The binder covers a patch on a thioredoxin-like domain-containing protein from Fulvivirga, where hydrophobic loop residues lie beside a helical face rich in glutamates. It is a 77-residue minibinder that meets this surface with its first and third helices. Every structure and effect on binding here comes from computation, with no experiment behind it.

Target: MRGLRVTIFTSVVFFICSFDYTDQKREKTTINSAEHELTAYVFLAPDCPISLKYLHTLKEMDSIFRSKVEFIGLFPKTYSKNELEEFRREFNIDFDIVIDDNNTLIEEFNISVTPEVILVKAGKVFYQGAIDNWFYALGKNRAKPTEYYLRDAINLTLADKRVKVAKTEAIGCIISK

Starting binder: QEDEEEKRREEEQEFAKFNAGIYQDFLKEVEEKTNEDQEEEKEKFKELLDKMKEGKLSEEERREFRKAMRKLYRIIQ

Each variant is compared with the reference, the best design so far. Edited residues belong to the binder, and the partners they touch belong to the target.

Tyr73, on helix 3, rests against the target's Leu52, Lys53 and Phe91 and hydrogen-bonds to the Leu52 backbone. Is changing tyrosine 73 to arginine predicted to hurt binding? Yes, badly. Arginine keeps Leu52 and Phe91 but loses Lys53 and the hydrogen bond. A flexible, charged chain probably replaces a ring poorly here.

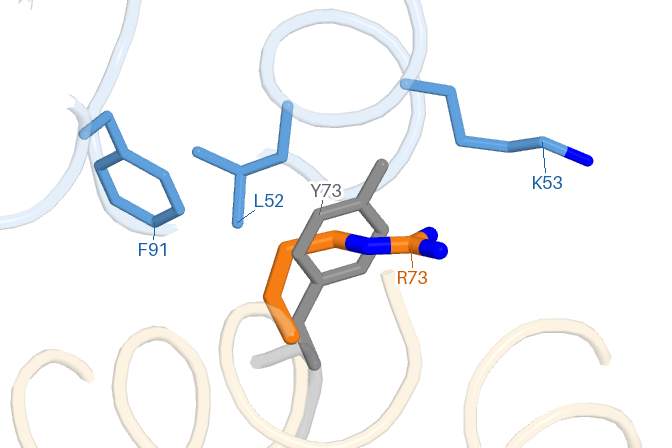
Tyrosine 73 to arginine beside Leu52, Lys53 and Phe91, with the old side chain gray, the new one orange and target residues blue. Throughout, dashed lines are the polar contacts of just the one model drawn; a bond that most other predictions lack is treated as absent in the text.

Ile22, on helix 1, touches the target's Pro49, Ile50, Leu138 and Cys173. Is isoleucine 22 to glutamine a predicted improvement? No, a step backward. Leu138 drops out of contact, and a polar amide likely suits this greasy patch less well.

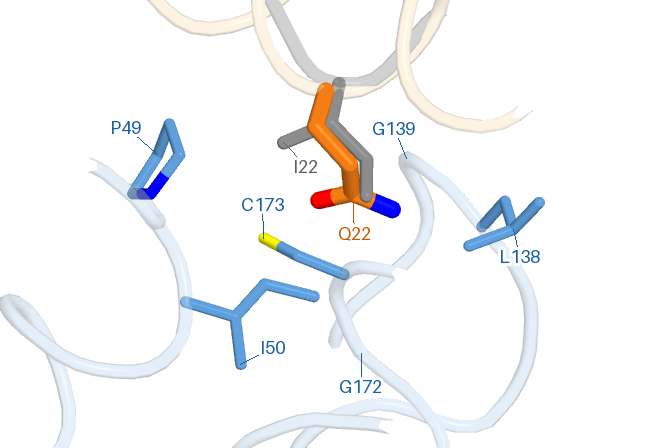
Isoleucine 22 to glutamine among the target's Pro49, Ile50, Leu138 and Cys173.

Arg66, on helix 3, lies against the target's Asp47 and Tyr79 and forms a salt bridge with Glu83. Is arginine 66 to tyrosine a computed upgrade? No, a steep downgrade. Tyrosine hydrogen-bonds to Asp47 but gives up the other partners, and the binder's Arg70 loses its bridges to Glu83 and Glu86. The ring may unsettle this charged network.

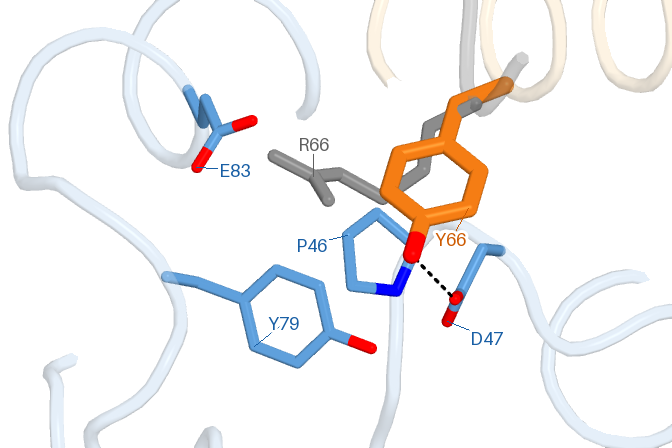
Arginine 66 to tyrosine near the target's Asp47, Tyr79 and Glu83.

The next variant combines asparagine 19 to tyrosine, glutamate 29 to tryptophan, methionine 69 to histidine and arginine 70 to histidine. In the reference, Asn19 hydrogen-bonds to the target's Ile174 backbone, Glu29 pairs with Lys53, Met69 touches Asp47, Pro49 and Leu52, and Arg70 bridges Glu83, Glu86 and Glu90. Would one expect weaker binding? Yes, much weaker binding is predicted. The binder has no reliable modelled position, so no single edit can be blamed.

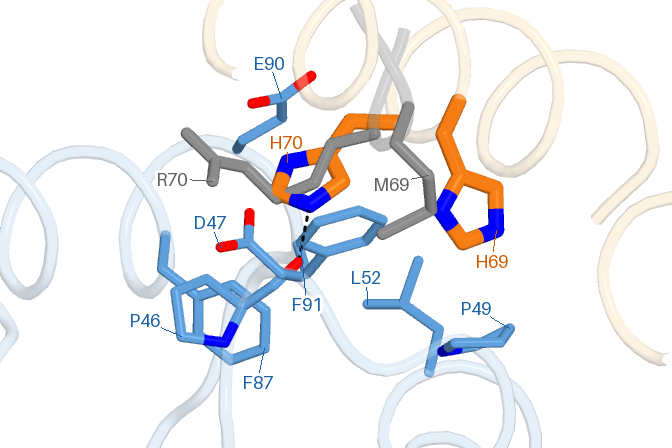
Arginine 70 to histidine and methionine 69 to histidine near the target's Asp47, Leu52, Glu90 and Phe91.

Does tyrosine 73 to isoleucine, replacing the ring beside the target's Leu52, Lys53 and Phe91, outperform the reference in prediction? No, it falls far short. Those neighbours stay in contact, but the backbone hydrogen bond goes, as does the bridge from the binder's Arg70 to Glu83. A short, branched chain may cover this surface less well than a ring.

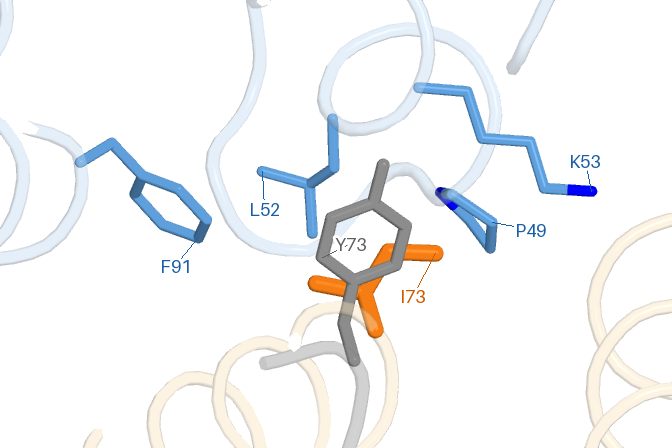
Tyrosine 73 to isoleucine beside the target's Leu52, Lys53 and Phe91.

Now take asparagine 19 to tyrosine, phenylalanine 26 to valine, glutamate 29 to aspartate and phenylalanine 65 to histidine. Asn19 meets the target's Cys173 and Ile174, Phe26 covers Pro49, Glu29 pairs with Lys53, and Phe65 has no lasting partner. Does the set hurt predicted binding? Yes, severely. The modelled complex is too uncertain to show why.

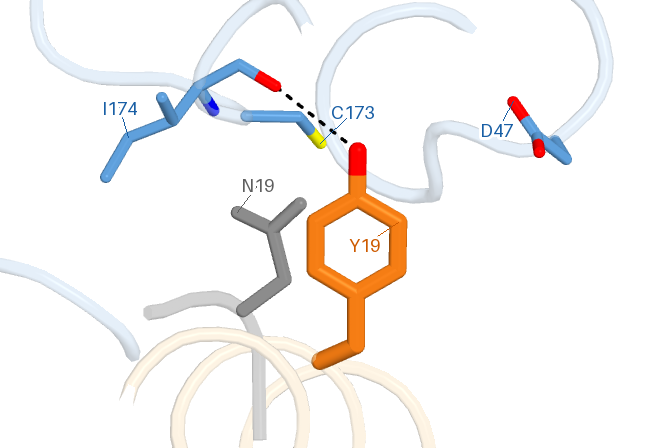
Asparagine 19 to tyrosine near the target's Asp47, Cys173 and Ile174.

Another variant joins asparagine 19 to glutamine, glutamate 29 to leucine, arginine 63 to tyrosine and arginine 66 to leucine. The old residues respectively hold the target's Ile174 backbone, pair with Lys53, graze Glu86 and bridge Glu83. Is this a predicted improvement? No, a long step backward. Removing charged partners on both helices might contribute, but no trustworthy arrangement emerges to inspect.

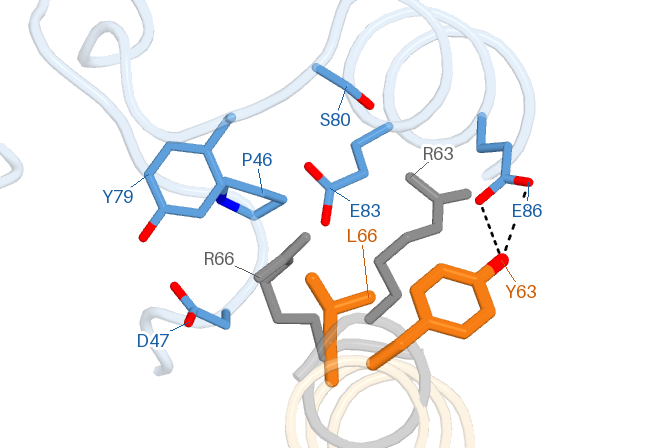
Arginine 66 to leucine and arginine 63 to tyrosine near the target's Asp47, Glu83 and Glu86.

Is arginine 66 to phenylalanine, at the position touching the target's Asp47, Tyr79 and Glu83, a computed upgrade? No, a large downgrade. Only Asp47 stays in contact, and the binder's Arg70 again loses Glu83 and Glu86. The echo of tyrosine suggests that rings fit this acidic corner poorly.

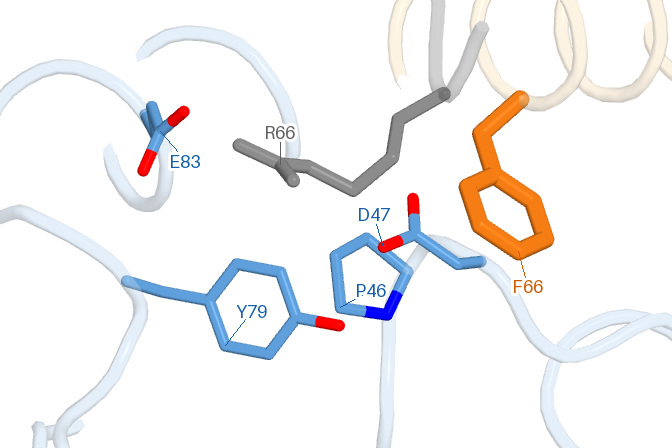
Arginine 66 to phenylalanine near the target's Asp47, Tyr79 and Glu83.

Besides bridging glutamates, Arg70 lies against the target's Pro46, Phe87 and Phe91. Would one expect arginine 70 to lysine to weaken binding? Yes, the predicted loss is large. Lysine keeps the charge but touches only Phe91. Arginine's longer reach and flat, forked tip probably let it serve acids and rings together.

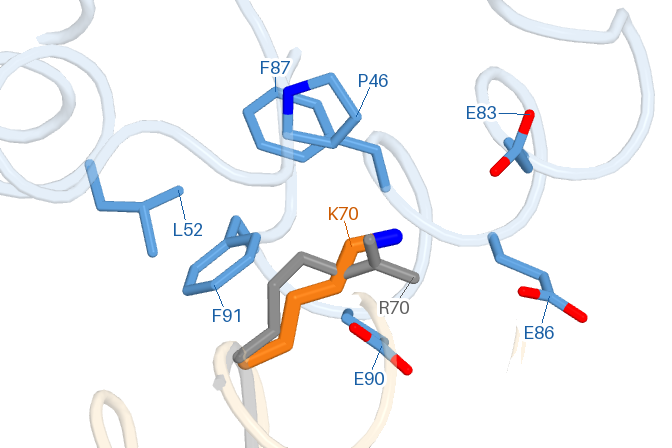
Arginine 70 to lysine among the target's Glu83, Glu86, Phe87, Glu90 and Phe91.

Phe18, on helix 1, touches only the target's Ile174. Does phenylalanine 18 to histidine outperform the reference? Yes, it is predicted to bind better, and becomes the new reference. Histidine keeps Ile174, adds Leu138 and hydrogen-bonds to the Gly172 backbone. Its ring nitrogens offer an exposed loop a polar partner, which likely explains the gain.

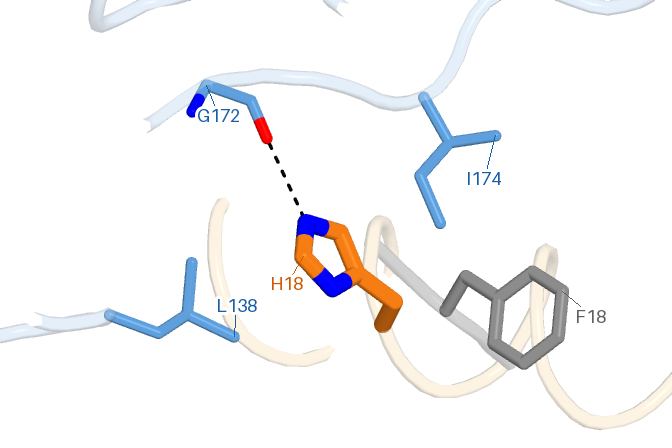
Phenylalanine 18 to histidine beside the target's Leu138, Gly172 and Ile174.

Next come phenylalanine 15 to tryptophan, histidine 18 to tyrosine, isoleucine 22 to leucine and tyrosine 23 to phenylalanine. Phe15 touches the target's Ile174, Ile22 sits by Pro49, and His18 and Tyr23 bond to the backbones of Gly172 and Asp47. Do these edits hurt predicted binding? Yes, it suffers. Tryptophan gains a hydrogen bond to Ile174, but the Gly172 and Asp47 bonds vanish and leucine misses Pro49. Together, the losses may outweigh the gain.

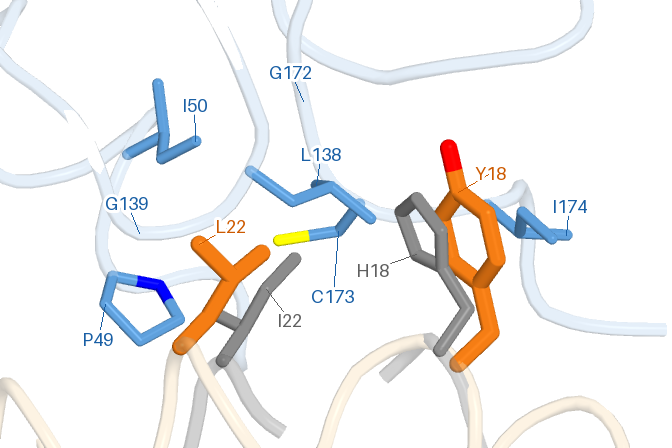
Isoleucine 22 to leucine and histidine 18 to tyrosine near the target's Pro49, Leu138 and Gly172.

Is phenylalanine 15 to tyrosine, on the ring against the target's Ile174, a predicted improvement? No, the two are roughly equal, and the reference stays. The contact is unchanged, and the added hydroxyl apparently finds no partner.

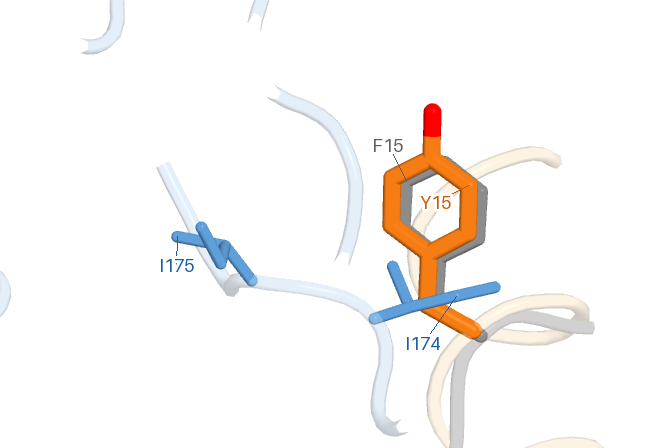
Phenylalanine 15 to tyrosine beside the target's Ile174 and Ile175.

Phenylalanine 15 to tyrosine now joins asparagine 19 to arginine, methionine 69 to isoleucine and tyrosine 73 to phenylalanine. Phe15 and Asn19 meet the target's Ile174, Met69 spans Asp47, Pro49 and Leu52, and Tyr73 bonds to the Leu52 backbone. Is this a computed upgrade? Yes, and all four edits enter the reference.

Arg19 keeps the Ile174 backbone bond and adds a salt bridge to Asp47, Tyr15 extends to Ile175 and Ser176, and the binder's His18 also bonds to Ile174. Ile69 retains only Asp47, while Phe73 keeps its neighbours without the hydrogen bond. A firmer hold on the loops is a plausible cause, though no edit can take the credit alone.

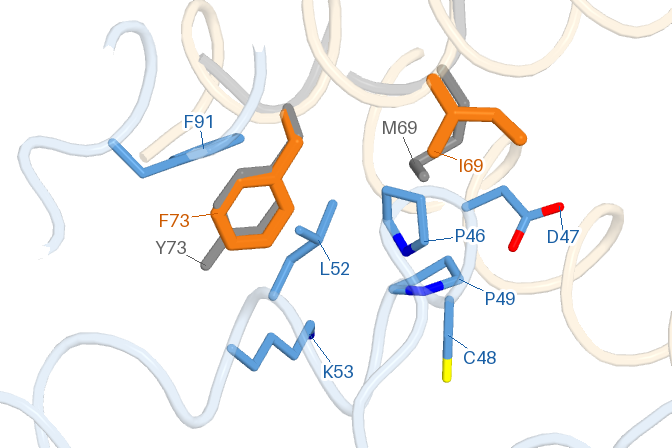
Tyrosine 73 to phenylalanine and methionine 69 to isoleucine near the target's Asp47, Leu52, Lys53 and Phe91.

Consider arginine 66 to tyrosine, isoleucine 69 to serine, arginine 70 to lysine and arginine 74 to lysine. Arg66 bridges the target's Glu83, Ile69 touches Asp47, Arg70 bridges Glu86 and Glu90, and Arg74 pairs with Glu90. Would one expect weaker binding? Yes, far weaker in the model. Both lysines pair with Glu90, but the Glu83 and Glu86 bridges disappear and serine loses hold of the target. The edits at 66 and 70 each fared badly alone, making them likely contributors.

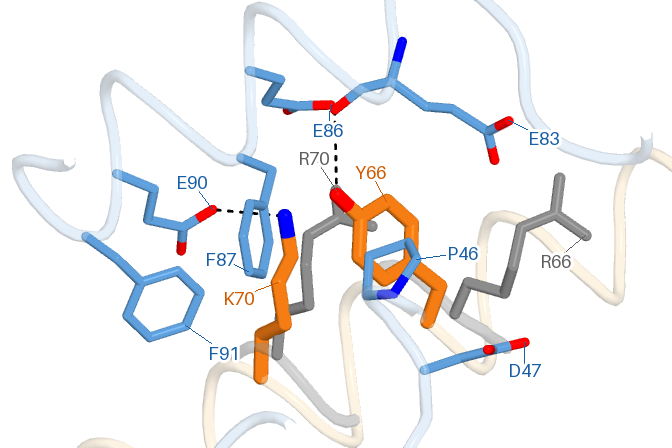
Arginine 70 to lysine and arginine 66 to tyrosine near the target's Glu83, Glu86 and Glu90.

Does arginine 66 to serine, replacing the partner of the target's Asp47, Tyr79 and Glu83, outperform the reference? No, they are predicted to perform alike, so arginine stays. Serine only brushes the surface and the binder's Arg74 loses its Glu90 bridge, but its Arg62 takes over Glu83 and its Lys67 pairs with Glu86. A small residue may let neighbours compensate where a ring does not, although the rings were tried in other backgrounds.

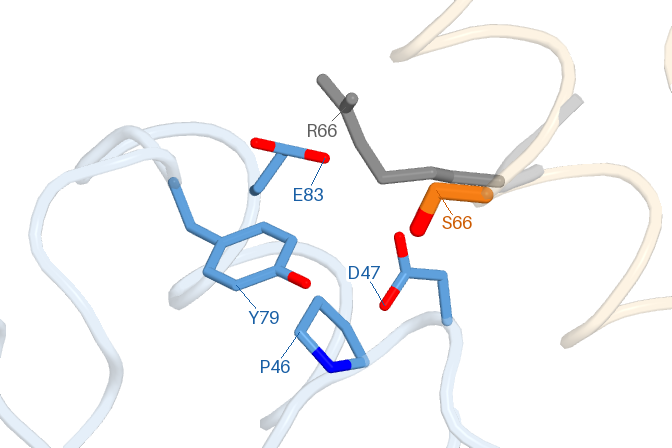
Arginine 66 to serine near the target's Pro46, Asp47, Tyr79 and Glu83.

Take isoleucine 69 to methionine, arginine 70 to phenylalanine, phenylalanine 73 to tryptophan and glutamine 77 to methionine. Ile69 touches the target's Asp47, Arg70 bridges Glu86 and Glu90, Phe73 covers Leu52, Lys53 and Phe91, and Gln77 skims Phe91. Is predicted binding hurt? Yes, it declines. Met69 regains Pro49 and Leu52, and Phe70 touches a broad area including Phe87, but forms no salt bridges. The extra packing may not repay leaving those glutamates without that positive charge.

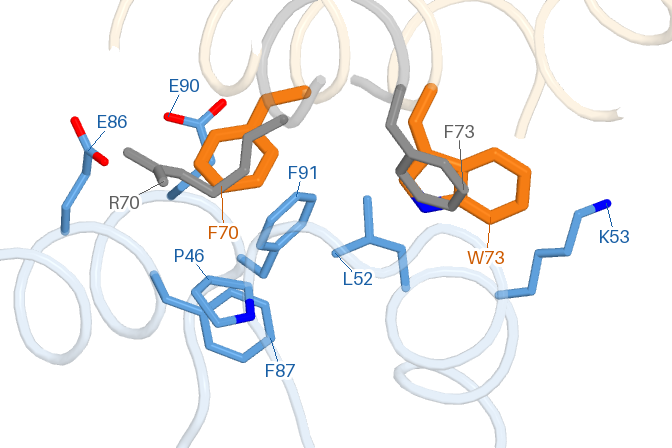
Arginine 70 to phenylalanine and phenylalanine 73 to tryptophan near the target's Leu52, Glu86, Glu90 and Phe91.

Asp25, on helix 1, only grazes the target's Gly139. Is aspartate 25 to serine a predicted improvement? No, it comes out about level and is not kept. Serine makes no lasting contact, suggesting a peripheral position. The binder's distant Arg74 also loses its Glu90 bridge, for no evident reason.

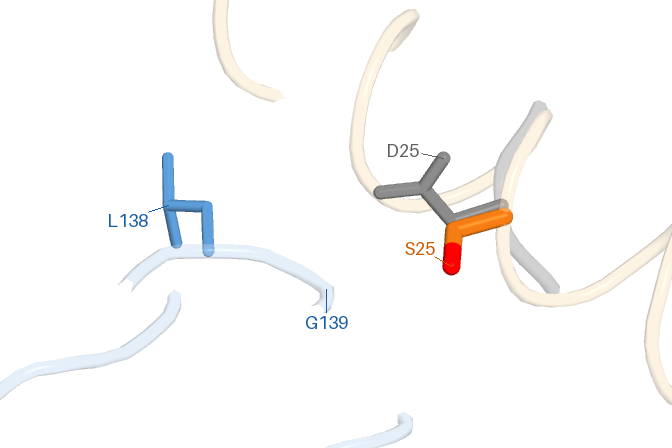
Aspartate 25 to serine near the target's Leu138 and Gly139.

The best design, predicted to bind better than the start and with a confidently modelled interface, carries the new residues Tyr15, His18, Arg19, Ile69 and Phe73.

Final binder: QEDEEEKRREEEQEYAKHRAGIYQDFLKEVEEKTNEDQEEEKEKFKELLDKMKEGKLSEEERREFRKAIRKLFRIIQ

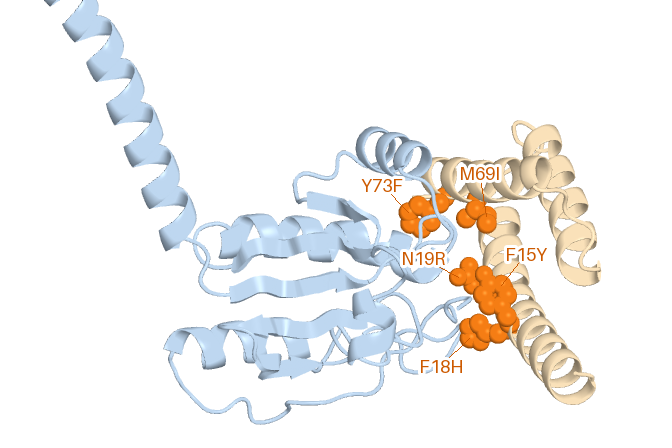
The final complex, with the target pale blue, the binder pale orange and side chains that differ from the start as orange spheres.

On helix 1, the predictions favor a hydrophobic residue at 22 against the target's Pro49 and Leu138, flanked by side chains that hydrogen-bond to loop backbone. Histidine at 18 has the clearest support, while the evidence for Arg19 and Tyr23 comes only from combined edits. Position 15 accepts phenylalanine or tyrosine against the target's Ile174.

On helix 3, they favor arginine at 70, between the target's glutamates and Phe91, and an aromatic ring at 73, whose hydroxyl appears dispensable. Position 66 tolerates arginine or serine, apparently provided the target's Glu83 keeps a partner. The predictions argue against rings at 66, lysine at 70, arginine or isoleucine at 73, and glutamine at 22.